Designing a minibinder against bacteriophage lambda head decoration protein D

The target is bacteriophage lambda head decoration protein D, from Nocardiaceae.

Target sequence: MAIAVATSRQALADAYKLLGGASTVWVSLHTSDPGSTGTAEAAGGSPAYARKQATWTSGTGGVLTATQVTIDVAAGTYTHAGFWTAVTGGTFVDKVAITSTTLGSQGQILVTPSYAQS

Starting binder: SDEEYVLIARYRDGRITIFIYLVDKNGNEIPAARFSRPLSTAPELFAELAAEQLSKAHNATPRLKEFEQ

In silico complex, binder last:
Amino acid sequence: MAIAVATSRQALADAYKLLGGASTVWVSLHTSDPGSTGTAEAAGGSPAYARKQATWTSGTGGVLTATQVTIDVAAGTYTHAGFWTAVTGGTFVDKVAITSTTLGSQGQILVTPSYAQS
Amino acid sequence: SDEEYVLIARYRDGRITIFIYLVDKNGNEIPAARFSRPLSTAPELFAELAAEQLSKAHNATPRLKEFEQ
């Protein structure tokens, strides 16, 4: 058998792992659906909002796990996270809906990216 | 063995589908696997990387034959 489904699933997950460059992605937060270009990204605050870099680790059978990042954000409602190739600018790689989180004042949102290929 | 694989990728409505075909010695493309998932952007890069990663994982030469969007 030349290709096994589980090994192929992990190969596809490993392709996703590389979309952000060297097995990492810069994680953003968004106040509404970022669309296909990464709109509605968080801004402002003290400490100032900045994307944080997560590192992917390959699992088996199509799984990636990632390091948790802590993102400083101003008061607001955050509905999505985004993945990018750079700390600023760059290419928008993907988005994920999160549990809508409303902060009444400056705070932090912890994001642990994950991926499963089926 | 020396089996060749080709990939056809389709990106539609925010979903990437990868079709994998085994190419036999006569050049016939035989369906081998199909994978599908949501993907927000960069579908062609994902398809190219998928072919590369499948090559490494299976010690084979899968190539991206076609990308549809």
């Amino acid at each position: 058998m030349a290709i096994a489904v589980a090994t192929s699933r992990q190969a596809l997950a490993d392709a996703y792992k590389l979309l952000g460059g060297a097995s990492t992605v810069w994680v953003s937060l968004h106040t509404s659906d970022p669309g296909s270009t990464g709109t509605a990204e968080a801004a402002g605050g003290s400490p100032a909002y900045a994307r944080k870099q997560a590192t992917w680790t390959s699992g088996t059978g199509g799984v990636l796990t990632a390091t948790q990042v802590t993102i400083d954000v101003a008061a607001g409602t955050y509905t999505h996270a985004g993945f990018w190739t750079a700390v600023t600018g760059g290419t928008f790689v993907d988005k994920v809906a999160i549990t809508s989180t409303t902060l009444g004042s400056q705070g932090q949102i912890l994001v642990t990216p994950s991926y499963a290929q089926s | 063995s020396d089996e060749e694989y080709v990939l056809i990728a389709r990106y539609r409505d925010g979903r990437i589908t990868i079709f994998i075909y085994l190419v036999d010695k006569n050049g016939n493309e035989i369906p081998a696997a199909r994978f599908s998932r949501p993907l927000s952007t960069a579908p062609e890069l994902f398809a190219e990387l998928a072919a590369e990663q499948l090559s490494k994982a299976h010690n084979a030469t899968p190539r991206l034959k076609e990308f549809e969007q």

All structures and outcomes here are computed predictions, and none has been tested in the laboratory.

1. The first mutant carries p.His58Tyr in the binder's helix and is predicted to impair binding severely relative to the reference, the best design so far (at this point, the starting binder). His58 rests against target Ile3 and Thr7 and hydrogen-bonds to target Ser8. The mutant cannot be placed reliably on the target, so its contacts are unknown, but the longer tyrosine may be too bulky for this spot.

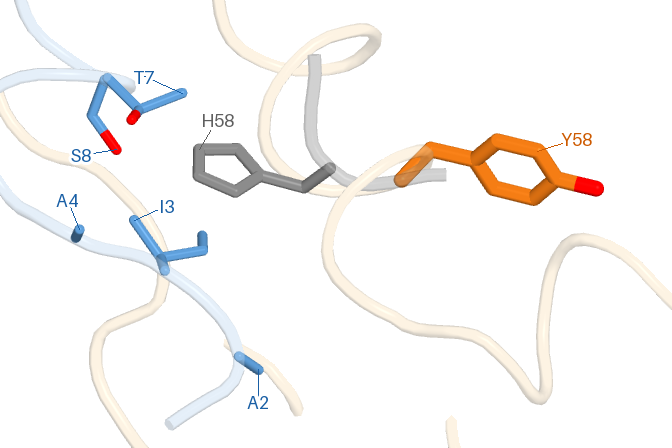
Close-up of p.His58Tyr overlaid on the reference pose near target Ile3, Thr7 and Ser8, with the old side chain gray, the new one orange and target residues blue. Throughout, dashed lines are the polar contacts of just the one model drawn; the text follows the consensus of the predictions, so the two can differ.

2. In the binder's third strand, p.Phe35Leu is expected to reduce affinity. The phenylalanine ring covers Ser8, Arg9 and Leu12 on the target's helix. Leucine offers less nonpolar surface, which may matter in this version of the binder, although the mutant's placement is too uncertain to show what is lost. Phe35 stays.

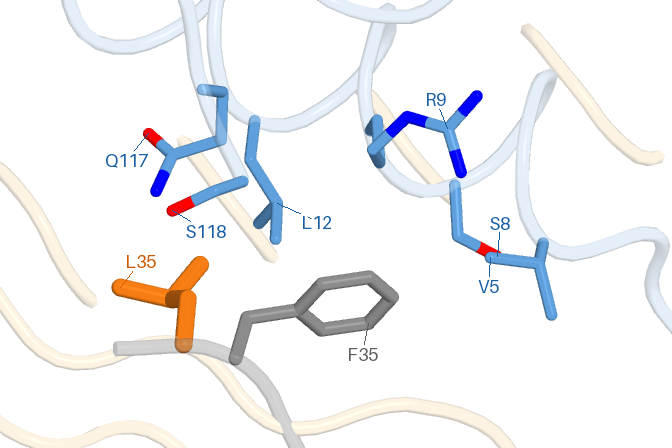
The change p.Phe35Leu beside target Ser8, Arg9 and Leu12.

3. A large predicted loss follows from p.Phe46Met in the binder's helix. Phe46 sits in a hydrophobic patch formed by target Leu12, Ala15, Tyr16 and Leu19. No dependable binding mode emerges with methionine, perhaps because a slim, flexible chain fills this patch less well than a rigid ring. The change is dropped.

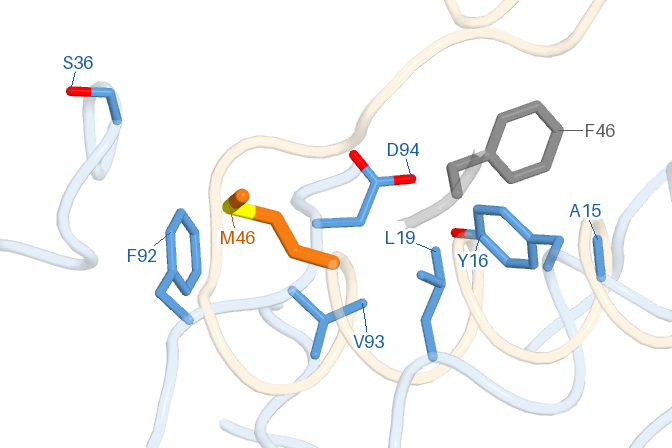
The change p.Phe46Met, superimposed on the reference pose, with target Ala15, Tyr16 and Leu19.

4. One helical turn along, p.Ala50Leu is predicted to diminish binding sharply. The binder's Ala50 only grazes target Leu12 and Ala15, and the mutant yields no trustworthy complex. Light contact need not mean spare room: leucine probably crowds the space between the binder and target helices. The starting binder remains the reference.

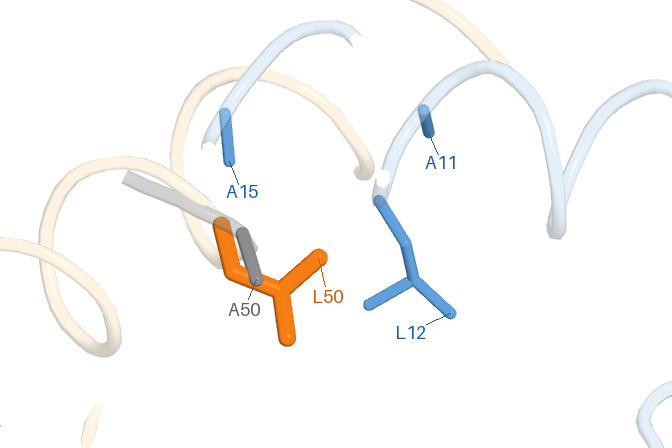
The change p.Ala50Leu facing target Ala11, Leu12 and Ala15.

5. In the loop leading into the binder's helix, p.Ser40Ala is expected to enhance affinity. Ser40 touches and hydrogen-bonds to target Asp94, whereas Ala40 bonds to that residue through its backbone and lies against both it and target Lys95. Elsewhere, binder Ile20 reaches target Ile3, and the backbone of binder Ser36 bonds to target Ser118. The hydroxyl seems dispensable, and removing it may let the loop settle more favorably. This mutant becomes the reference.

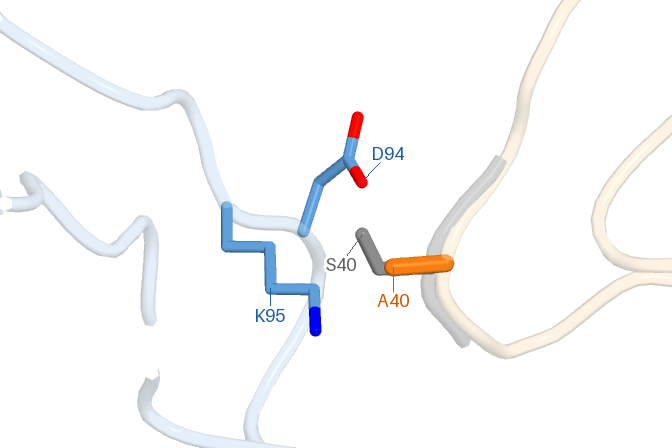
The change p.Ser40Ala next to target Asp94 and Lys95.

6. At the neighboring loop position, p.Thr41Gly brings a predicted gain. In the reference, Thr41 leans on target Val93, while Gly41 forms a hydrogen bond with it, main chain to main chain. Binder Ala40 also picks up target Phe92, and binder Leu49 meets target Leu19. Glycine allows backbone angles that are difficult for a β-branched threonine, which plausibly helps the two backbones pair. The change is carried forward with Ala40.

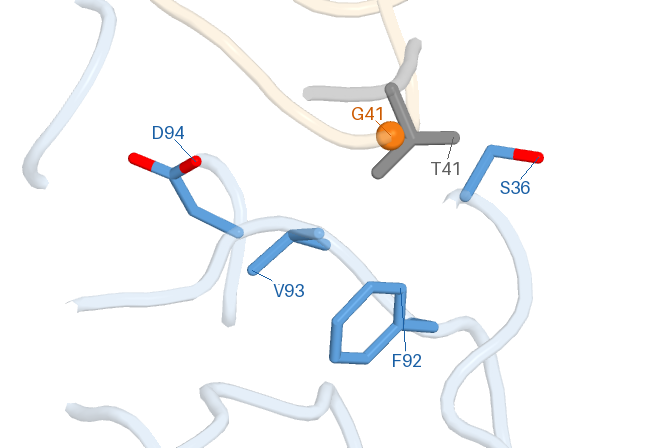
The change p.Thr41Gly with target Phe92, Val93 and Asp94.

7. The loop change p.Ala40Gln is predicted to be neutral. Glutamine keeps alanine's contacts with target Phe92, Asp94 and Lys95 and adds target Val93, to which its backbone hydrogen bond shifts. Binder Gly41 gains a backbone bond to target Phe92, but binder Leu39 and Leu54 lose target Asp94 and Leu12, respectively. These shifts may cancel out, and a small side chain is apparently not required here. Ala40 is retained.

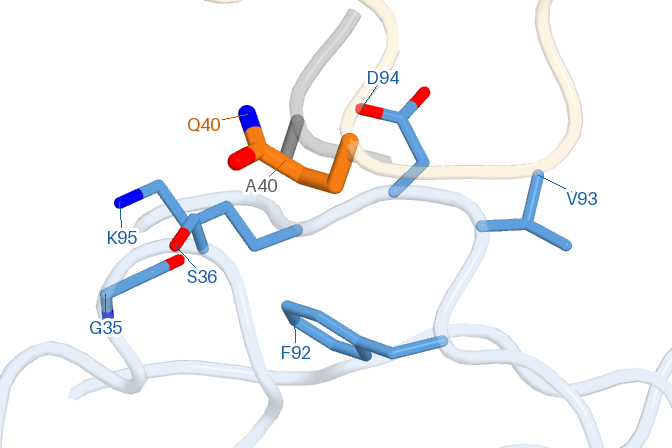
The change p.Ala40Gln alongside target Phe92, Val93, Asp94 and Lys95.

8. In the same loop, p.Leu39Pro is predicted to be strongly deleterious. Leu39 contacts target Tyr16 and Asp94, and proline keeps both while adding target Leu19. Farther away, binder Phe35 gains target Gln117 and binder Ala42 pairs with the backbone of target Val93, but binder Tyr5 and Ile20 leave target Ile3, and binder Arg37 leaves target Tyr115. Proline's constrained backbone may reshape the loop and tilt the whole binder. The reference is unchanged.

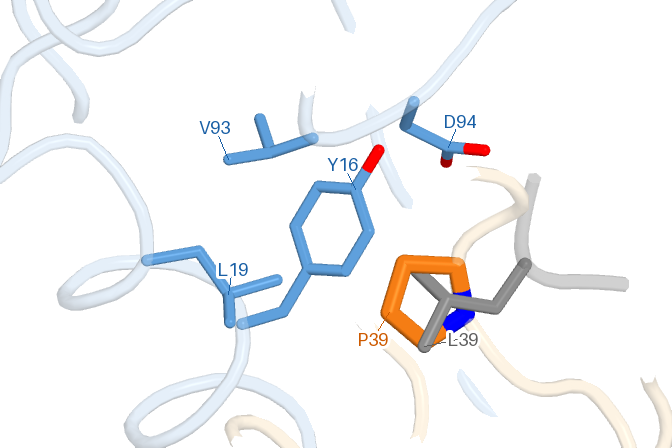
The change p.Leu39Pro among target Tyr16, Leu19 and Asp94.

9. Shortening a side chain in the binder's second strand with p.Ile20Val is expected to leave affinity much as it is. Both residues reach target Ile3, although binder Ala33 loses its contact there. Isoleucine's extra carbon appears to contribute little, but with no predicted gain, Ile20 stays.

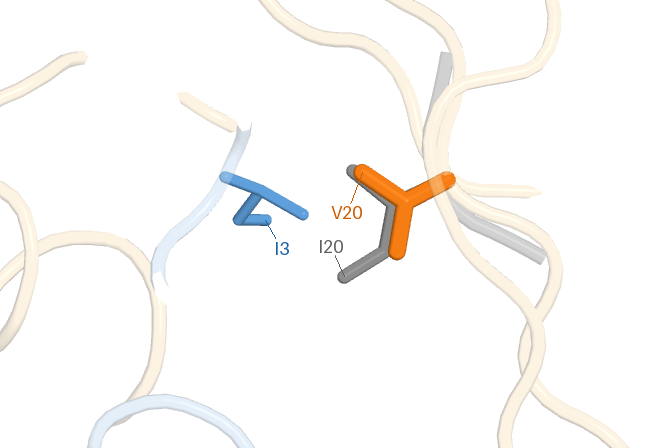
The change p.Ile20Val beside target Ile3.

10. In the binder's helix, p.Leu54Ile makes no appreciable difference to predicted binding. Either isomer lies against target Ser8, Ala11 and Leu12, and only the contact between binder Ala33 and target Ile3 disappears. This site seems indifferent to where the side chain branches. The reference keeps Leu54.

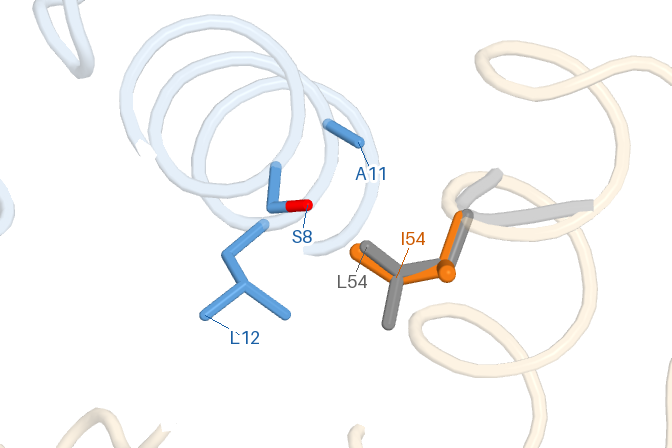
The change p.Leu54Ile against target Ser8, Ala11 and Leu12.

11. The strand change p.Phe35Leu, now made in a binder carrying Ala40 and Gly41, is predicted to be neutral. Leucine holds on to target Ser8, Arg9 and Leu12 but not Val5, and binder Ala33 again slips off target Ile3. The same change is a predicted loss in mutant 2, so the remodelled loop may make the binder less dependent on the ring. A change's effect can vary with the sequence around it. Phe35 is kept.

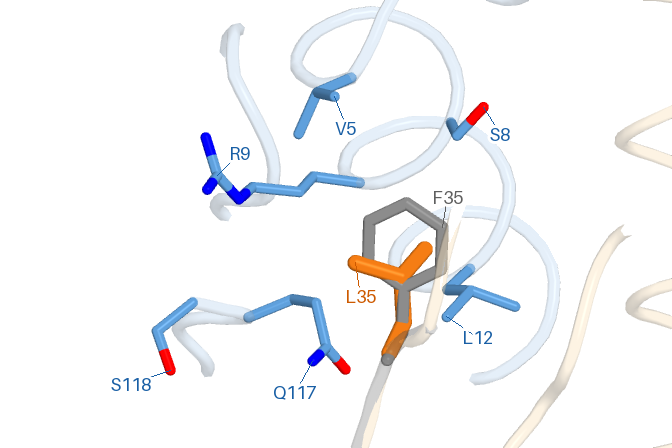
The change p.Phe35Leu with target Val5, Ser8, Arg9 and Leu12.

12. With p.Ile18Leu in the binder's second strand, predicted affinity holds steady. Ile18 just brushes target Leu12, and leucine engages it more fully. However, binder Phe46 loses that same target residue, and binder Ala33 loses target Ile3. One hydrophobic contact seems to be traded for another, and the change is not adopted.

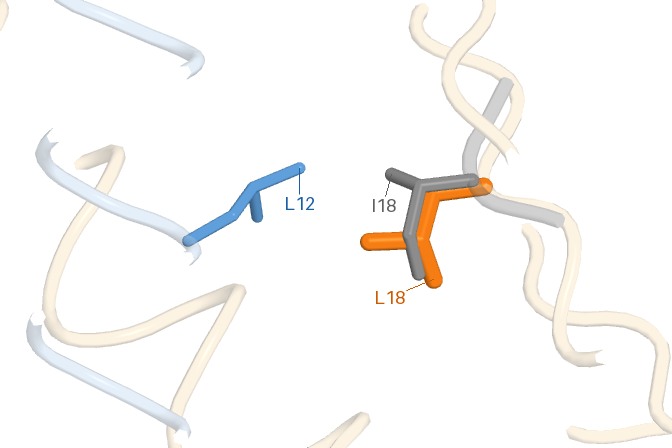
The change p.Ile18Leu near target Leu12.

13. Early in the binder's helix, p.Leu45Tyr is expected neither to enhance nor to reduce affinity. Tyrosine rests on target Leu19 just as leucine does. The ring is accommodated but finds no new partner, which may be why it adds nothing. Leu45 remains.

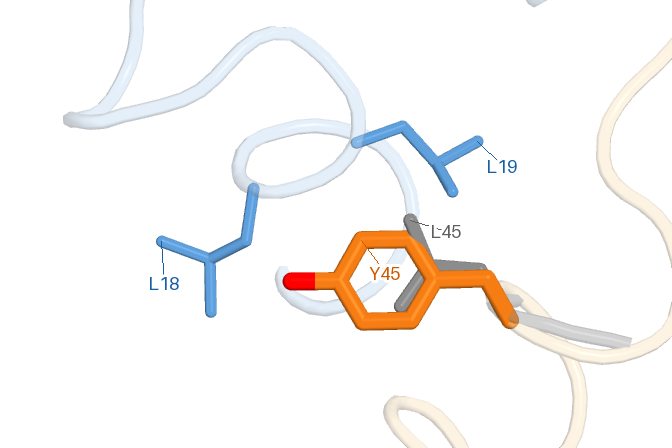
The change p.Leu45Tyr by target Leu18 and Leu19.

14. Combining p.Phe35Lys in the third strand with p.Leu39Tyr in the loop is predicted to impair binding greatly. Lys35 gives up the ring's contacts with target Val5, Ser8, Arg9 and Leu12 and hydrogen-bonds to target Ser118 instead. Tyr39 exchanges target Tyr16 for Leu19, keeps Asp94 and bonds to the backbone of target Val93. Binder Gln53 gains target Leu18, but binder Tyr5 and Ile20 lose target Ile3, and binder Ala40 no longer nestles against target Asp94. New hydrogen bonds apparently fail to repay the lost nonpolar contact, though neither change can be blamed alone. Both are discarded.

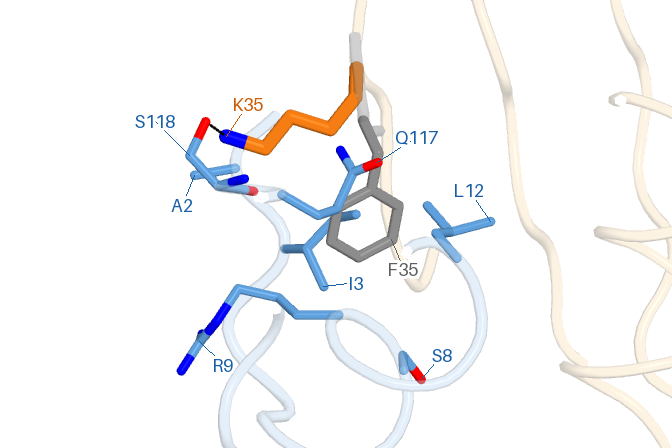
The change p.Phe35Lys with target Ser8, Arg9, Leu12 and Ser118.

15. The loop change p.Leu39Ile gives neither a predicted gain nor a loss. Isoleucine stays on target Asp94 but lets go of Tyr16, and binder Leu54 parts from target Leu12. Set beside mutant 8, this suggests that backbone shape matters more at binder position 39 than contact with target Tyr16. The reference stands.

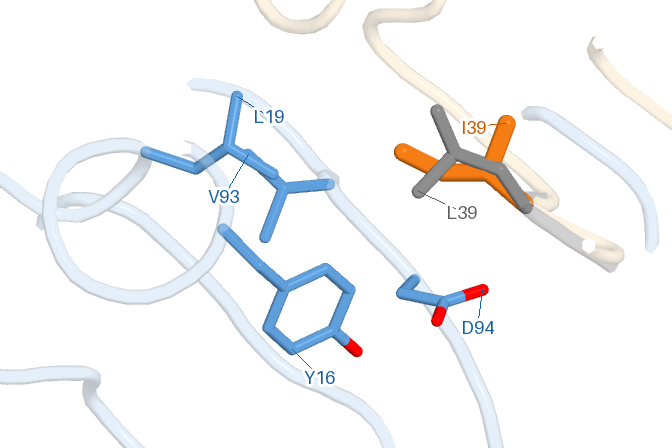
The change p.Leu39Ile near target Tyr16 and Asp94.

16. Together, p.Glu3Phe near the binder's N-terminus and p.His58Val in its helix are predicted to boost binding. Glu3 touches target Met1 and hydrogen-bonds to its backbone, whereas Phe3 lies across target Met1 and Ile3. His58 contacts target Ile3, Ala4 and Thr7 and bonds to Ser8, while Val58 merely skims target Ile3 and Thr7. Binder Leu22 gains target Ile3 as binder Ala33 loses it, binder Phe35 gains target Gln117, and binder Leu54 loses target Leu12. A more hydrophobic cradle for the target's N-terminus may explain the result, but the contributions cannot be separated. The histidine's hydrogen bond seems expendable here, consistent with bulk being the problem in mutant 1. Both changes enter the reference.

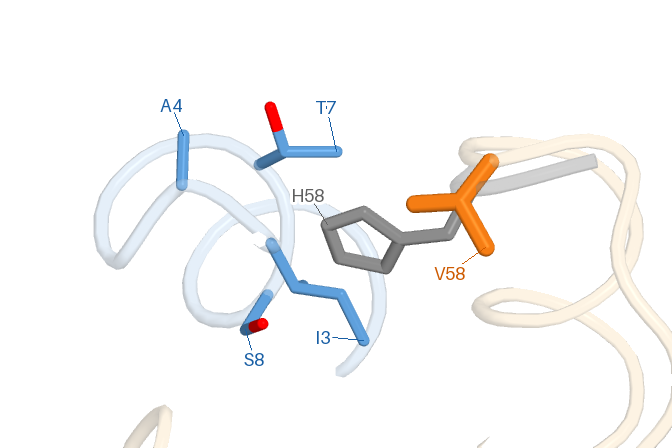
The change p.His58Val beside target Ile3, Ala4, Thr7 and Ser8.

17. Pairing p.Phe35Tyr in the third strand with p.Phe46Val in the helix is expected to reduce affinity drastically. In the reference, Phe35 spans target Val5, Ser8, Arg9, Leu12 and Gln117, and Phe46 covers target Leu12, Ala15, Tyr16 and Leu19. The mutant's position on the target is too uncertain to read contacts from. Valine may underfill the hydrophobic patch, echoing mutant 3, but the tyrosine's hydroxyl could also be costly to bury. Neither change is kept.

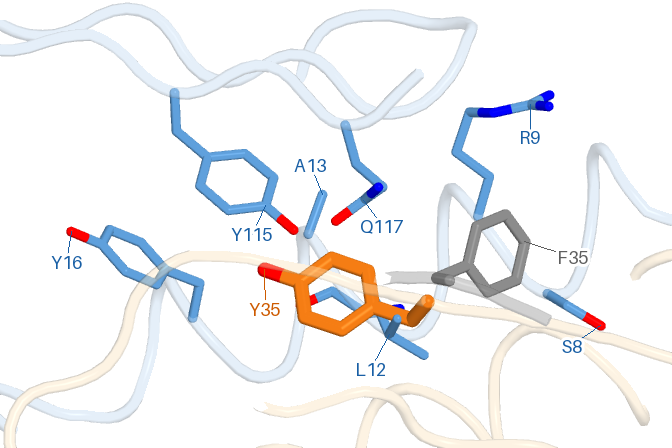
The change p.Phe35Tyr, overlaid on the reference pose, with target Ser8, Arg9, Leu12 and Gln117.

18. In the binder's third strand, p.Ser36Ala is predicted to be deleterious. Serine and alanine make the same backbone hydrogen bond to target Gln117, so local contacts do not explain the result. Binder Phe3 and Leu22 both lose target Ile3, which may reflect a small shift in how the binder sits. Ser36 is retained.

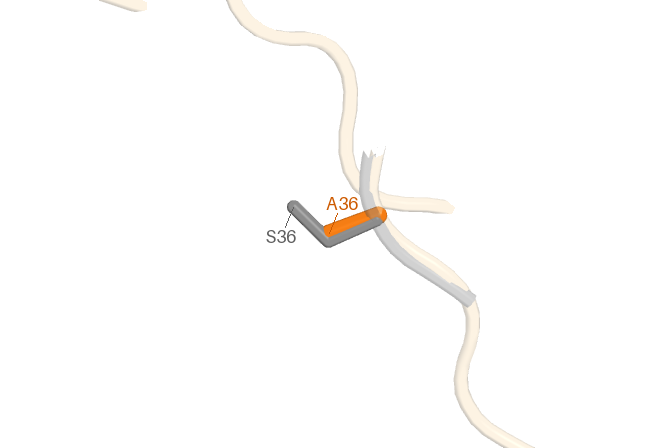
The change p.Ser36Ala, with no target residue near enough to be drawn.

The best design overall is mutant 16, which carries p.Glu3Phe, p.Ser40Ala, p.Thr41Gly and p.His58Val. Its interface is modelled with confidence, and it is predicted to bind far better than the starting binder.

Final binder: SDFEYVLIARYRDGRITIFIYLVDKNGNEIPAARFSRPLAGAPELFAELAAEQLSKAVNATPRLKEFEQ

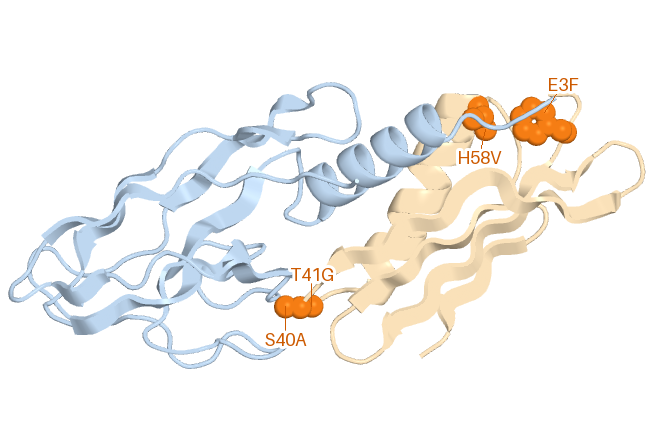
The whole final complex, with the target pale blue, the binder pale orange and the side chains that differ from the start as orange spheres.

Against this target, the predictions favor a largely hydrophobic face laid along the target's helix from Ser8 to Leu19. Binder position 46 does best as phenylalanine, with a small alanine nearby at 50. Binder Leu45, Leu49, Gln53 and Leu54 complete the helical contact. Position 35 suits a large nonpolar residue: phenylalanine, or leucine once Ala40 and Gly41 are present. Similar aliphatic residues are interchangeable at binder positions 18, 20, 39 and 54, and tyrosine is tolerated at 45.

Beside that core, the predictions favor a binder loop that offers backbone hydrogen bonds to target Val93 and Asp94, with alanine or glutamine at 40 and glycine at 41. In the adjoining binder strand, serine is preferred to alanine at 36, and Arg37 forms a modelled salt bridge with target Asp94. Target Ile3 is best surrounded by binder Phe3, Tyr5, Ile20 and Leu22, with Phe3 and Val58 supported only as a pair. The binder changes to avoid are proline at 39, methionine at 46, leucine at 50 and tyrosine at 58, along with the combinations of Lys35 with Tyr39 and Tyr35 with Val46.